The target was a plasmid stabilization protein. Its site was a largely helical face, with nonpolar side chains set among charged ones and bordered by strands and loops.

Target sequence: MIYRVIVTARANADTIEAFRFKIEQSTQAAARWLAGLEKAIAKLSKFPERHPVAEEESERLGITLRQMIYGKKPGTYRLLFSIEDDAVVLHFIRHSARNLIDPGED

Starting binder, a 66-residue minibinder: PTEEEYIKRGMTLADLMFKMLGLALEAIANGSDEAAAELREMGKEHPEAQRIAKQLLELIEEERAR

Predicted structure:
């Protein structure tokens, strides 16, 4: 089954924040990162259930969220999404380093 | 919802976001006034993307002022 991919307002804001960070480093790096992100999000349209459940985020928000890792260490991102009928809803994009022991998530 | 309007414009919301980010990149990296103008028009044509357009136009202005 092929799912529609919906990006929430929060995930849009997260993407813009990450983009600002990348473009300050290098416009070329931002271009590669953006193109790769678009492809990673598109992959969610097929077999989205294969991605592991993000247990803590799911419990906190009261919905089942799954995660896909995008990028190459040390700068990977977690794409946090839910599956709803015929759509994948991308809720958050978080830099993986923000999920260390520090409570600075969001 | 305005799904017919999105299809008429040829884009889903996710497609809109990535096109707008690409335009912002061109406006910053290449100094493209045409890309900045197109981004502004997309914000007018797509109410759901207006906040994104505002944020990216501000980013372009910030980067160009350097």
């Amino acid at each position: 089954m092929i799912y529609r991919v919906i990006v929430t307002a929060r995930a849009n804001a997260d993407t813009i924040e990450a983009f600002r960070f990348k473009i300050e480093q290098s416009t070329q790096a931002a271009a590669r990162w953006l193109a790769g992100l678009e492809k990673a999000i598109a992959k969610l349209s097929k077999f989205p259930e294969r991605h592991p459940v993000a247990e803590e985020e799911s419990e906190r928000l009261g919905i089942t969220l799954r995660q896909m890792i995008y990028g190459k260490k040390p700068g990977t991102y977690r794409l946090l999404f839910s599956i709803e009928d015929d759509a994948v809803v991308l809720h958050f994009i978080r830099h993986s380093a923000r999920n260390l022991i520090d409570p600075g998530e969001d | 919802p305005t799904e017919e309007e999105y299809i008429k414009r040829g884009m889903t919301l996710a497609d809109l976001m990535f096109k707008m980010l690409g335009l912002a990149l061109e406006a910053i990296a290449n100094g493209s006034d045409e890309a900045a103008a197109e981004l502004r028009e997309m914000g007018k044509e797509h109410p759901e993307a207006q906040r994104i357009a505002k944020q990216l136009l501000e980013l372009i202005e910030e980067e160009r002022a350097r």

All structures and outcomes here were computed, so every statement about binding is a prediction and none is a measurement. Each mutant was made from, and compared with, the best design so far, called the template.

T12I, in the binder loop before helix 2, made no appreciable difference to the predicted interaction. Neither threonine nor isoleucine kept a steady contact with the target, so the change in polarity presumably had nothing to act on. The template was unchanged.

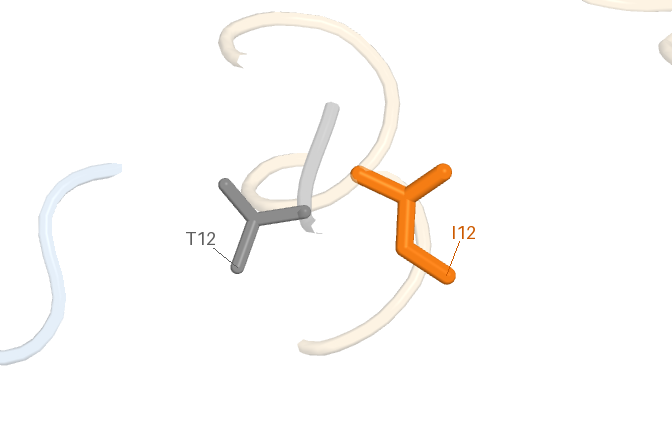
T12I, with no target residue near enough to draw; close-ups show the old side chain in gray, the new one in orange and target residues in blue. Throughout, dashed lines are the polar contacts of just the one model drawn; the discussion ignores those that don't recur across predictions.

M17I, in helix 2, was a predicted gain and became the template. The methionine had lain against target V7, N12 and T15, whereas the isoleucine touched N12 and I16, and binder I52 lost its contact with N12. A shorter, branched side chain may have fitted the target helix more snugly while keeping the position nonpolar.

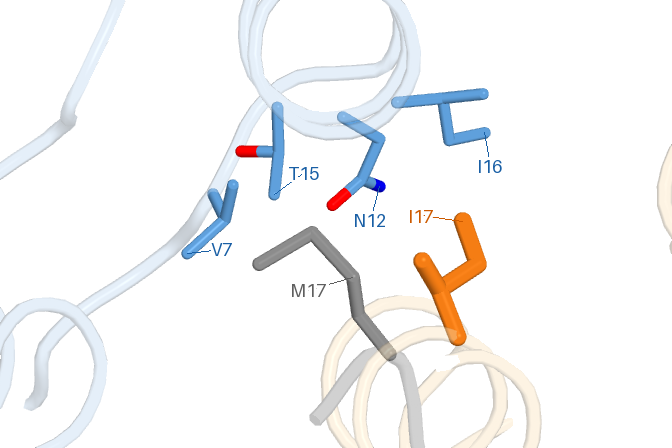
M17I with target V7, N12, T15 and I16.

E63D, in helix 4, scored below the template and was dropped. The glutamate had sat near the like charge of target E24, while the shorter aspartate made no steady contact, and binder L25 picked up target I23. Easing a repulsion would normally help, so the contacts did not explain the loss.

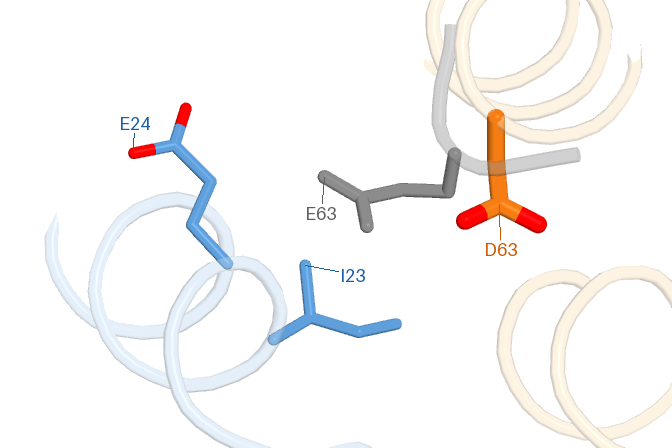
E63D with target I23 and E24.

With L59M, also in helix 4, the modelled interaction stayed about as strong. The leucine had covered target F19, R20 and I23; the methionine kept F19 and R20 but let go of I23. Either nonpolar side chain seemed adequate here, and the leucine stayed.

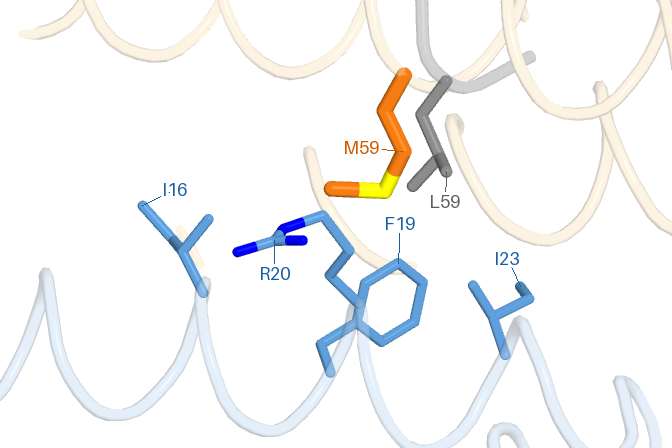
L59M with target I16, F19, R20 and I23.

G22M, in helix 2, was predicted to destabilize the complex and was not kept. The glycine had only grazed target L34, and the methionine packed against it. The added contact brought no benefit, possibly because a long side chain crowded a spot where the helices approached closely.

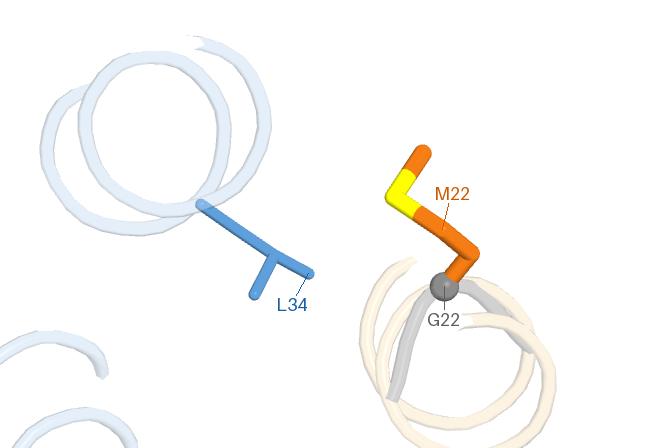
G22M with target L34.

I52F, in helix 4, scored level with the template. The isoleucine had touched target I16, and the aromatic ring spread over N12 and A13 as well. There was apparently room for more bulk but no reward for it, so the isoleucine remained.

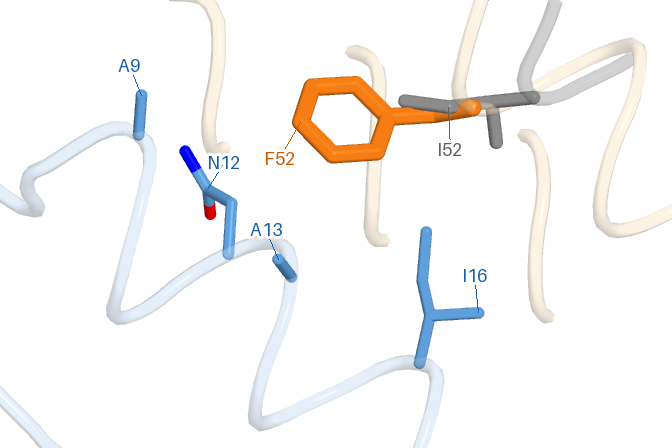
I52F with target A9, N12, A13 and I16.

L25K, in helix 2, was a large predicted loss and was discarded. The leucine had rested on target T27 and A31, but with lysine the complex could not be modelled with confidence. The likely cause was the cost of burying a charge on a mostly nonpolar patch.

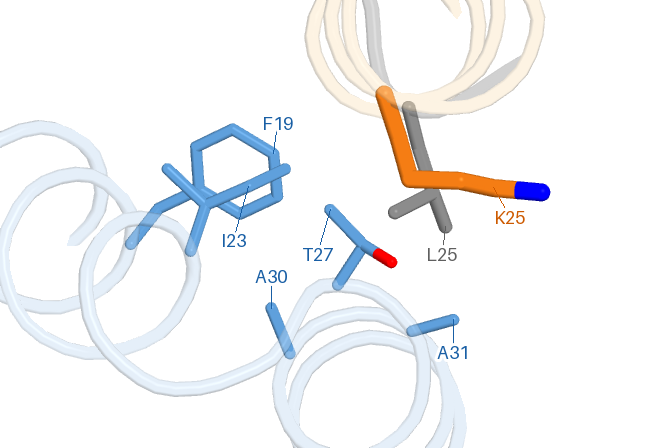
L25K with target F19, I23, T27, A30 and A31.

L21N, one turn earlier in that helix, gave a far poorer predicted binder and was set aside. The leucine had sat against target F19 and L34, and the asparagine mutant had no reliable binding pose. An amide needs hydrogen-bond partners, which those hydrophobic side chains could not have supplied.

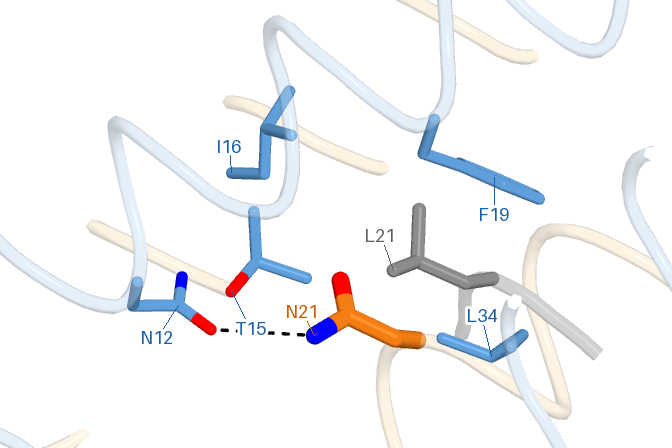
L21N with target N12, T15, I16, F19 and L34.

L13P, in the loop before helix 2, was predicted to stabilize the complex and was carried forward with M17I. The leucine had just brushed target N12, and the proline only skimmed V5 and I6, but the binder as a whole shifted. Binder P1 gained a backbone hydrogen bond to target R4, while binder Y6 settled on target I6 and hydrogen-bonded to E84. In exchange, binder A14 left target V7, binder L25 left T27, and binder E63 moved away from the like charge of E24. Proline restricts the backbone, so it probably acted by shaping the loop and bringing the binder's N-terminal region onto the target strand.

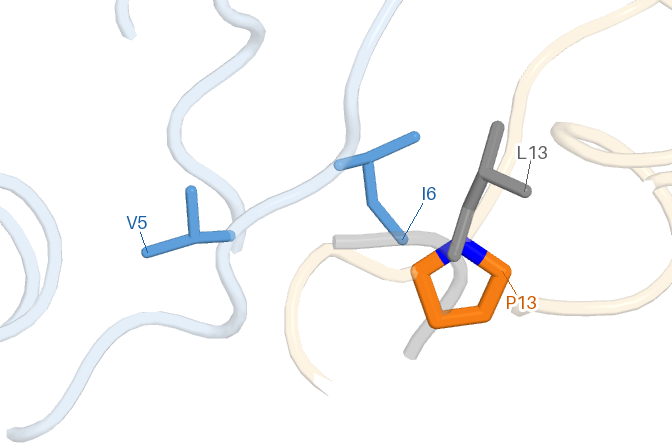
L13P with target V5 and I6, the old binder overlaid on the new pose.

E3R, in helix 1, brought neither a predicted gain nor a loss and was not adopted. Both side chains made only glancing contact with target R4, which may be why reversing the charge mattered so little. Farther off, binder L25 regained target T27.

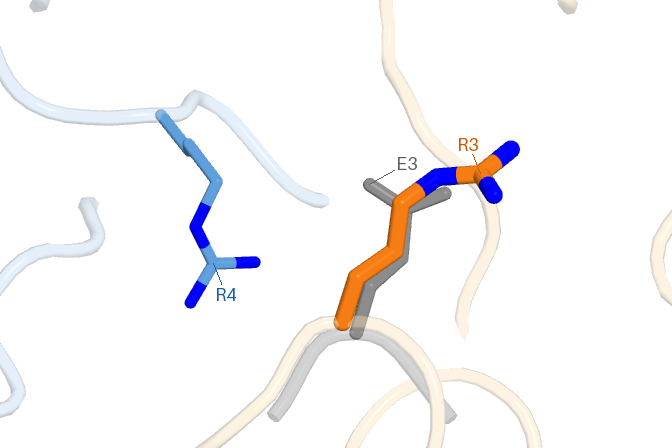
E3R with target R4.

I17T made the modelled interaction much weaker, and the isoleucine was retained. In the shifted pose it had packed against target V7 and N12; the threonine instead hydrogen-bonded to N12. Binder P1 also lost its bond to target R4, and binder Y6 came away from R4 and I6. Since methionine and isoleucine had both been tolerated, nonpolar packing here appeared to support the neighbouring strand contacts in a way that a hydroxyl could not.

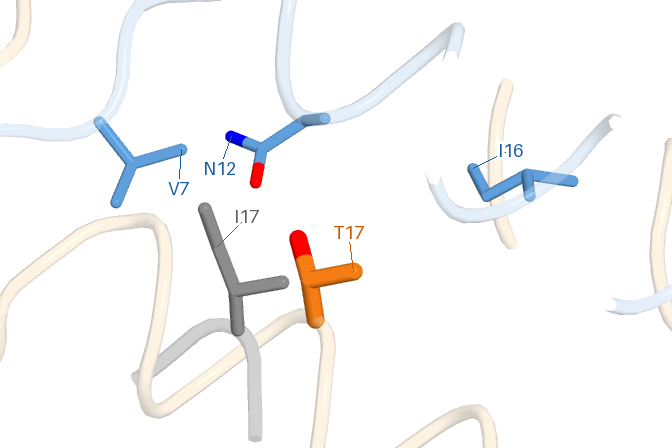
I17T with target V7, N12 and I16.

I52V was about as good a predicted binder as the template, which stayed in place. The isoleucine had touched target N12 and I16, the smaller valine reached only N12, and binder I17 lost target V7. Together with I52F, this suggested a position that accepted nonpolar side chains of quite different sizes.

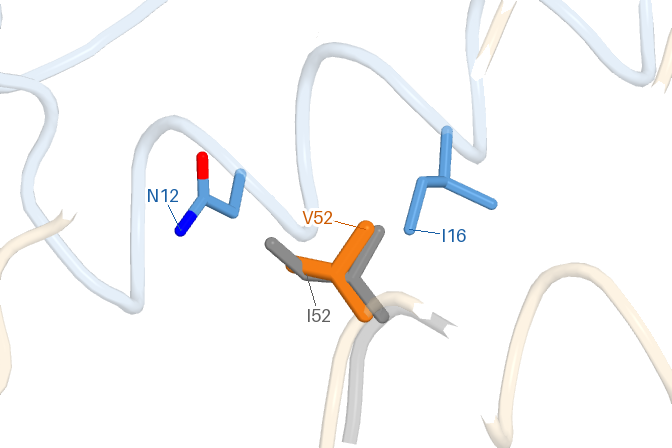
I52V with target N12 and I16.

A29S, in helix 2, had no clear effect on predicted binding and was not taken up. Alanine and serine both lay against target T27, a small polar neighbour that could plausibly accommodate either a methyl or a hydroxyl.

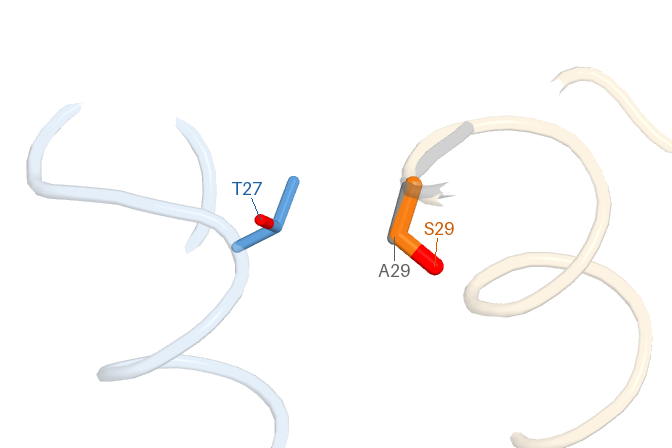
A29S with target T27.

For T2E, at the binder's N-terminus, the predicted stability of the complex was essentially unchanged. Like the threonine, the glutamate hardly reached target R4, and it formed no salt bridge despite the opposite charge. The threonine was kept.

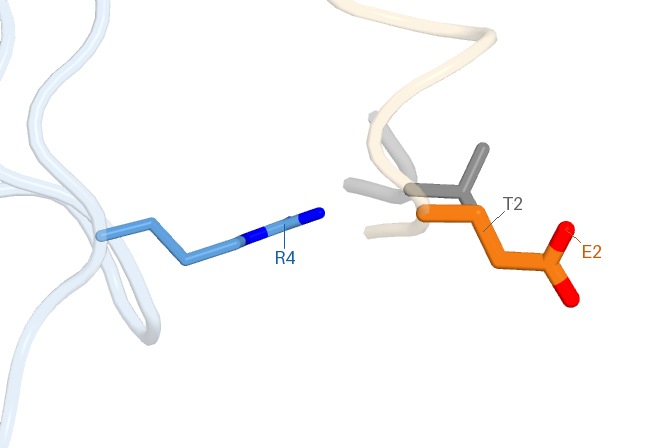
T2E with target R4.

Q50R, in helix 4, scored about the same as the template and was left out. Neither residue had a lasting contact with the target, so the added charge probably faced solvent.

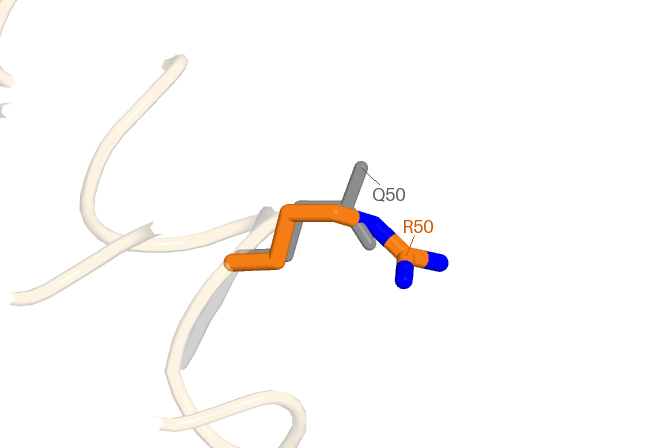
Q50R, with no target residue near enough to draw.

T12I, now made in the L13P/M17I background, scored above the template and replaced it. Here the threonine had a backbone-to-backbone hydrogen bond with target V7 and also hydrogen-bonded to N12. The isoleucine kept the backbone bond and packed against N12 instead. Binder E48 gained contact with target A9 and a hydrogen bond to N12, while binder I17 lost V7. The same substitution had been neutral when the position was out of contact, so its value probably depended on the loop having moved onto the target.

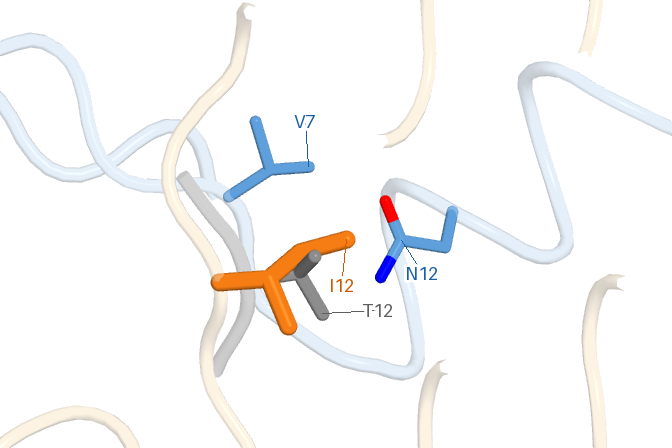
T12I with target V7 and N12.

The best design overall was T12I/L13P/M17I, a far better predicted binder than the start, with a confidently modelled interface.

Final sequence: PTEEEYIKRGMIPADLIFKMLGLALEAIANGSDEAAAELREMGKEHPEAQRIAKQLLELIEEERAR

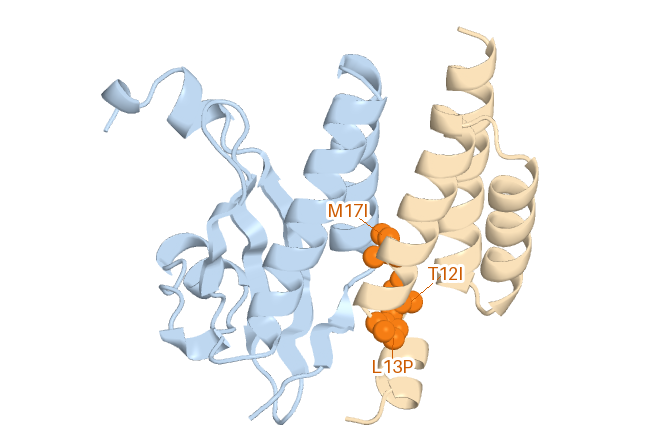
The final complex, with the target in pale blue, the binder in pale orange and side chains that differ from the start as orange spheres.

For this target, the predictions favored a nonpolar face on binder helix 2: L21 against target F19 and L34, L25 against F19 and A31, and I17 against N12. Binder F18, on target L34, L37, E38 and I41, belonged to this face but was never varied. Helix 4 covered target I16 and F19, tolerating other nonpolar residues at binder positions 52 and 59, and its E62 formed an untested salt bridge with target R20.

The models also favored proline at binder position 13 and, with it, isoleucine at 12. In that arrangement the backbones of binder I12 and A14 paired with target V7 and V5, while binder Y6 and R9 engaged target E84. The changes to avoid, by prediction, were polar or charged residues at binder positions 17, 21 and 25 above all, followed by a bulky residue at 22 and aspartate at 63. Charge changes at positions 2, 3 and 50, which had little or no target contact, offered no predicted benefit.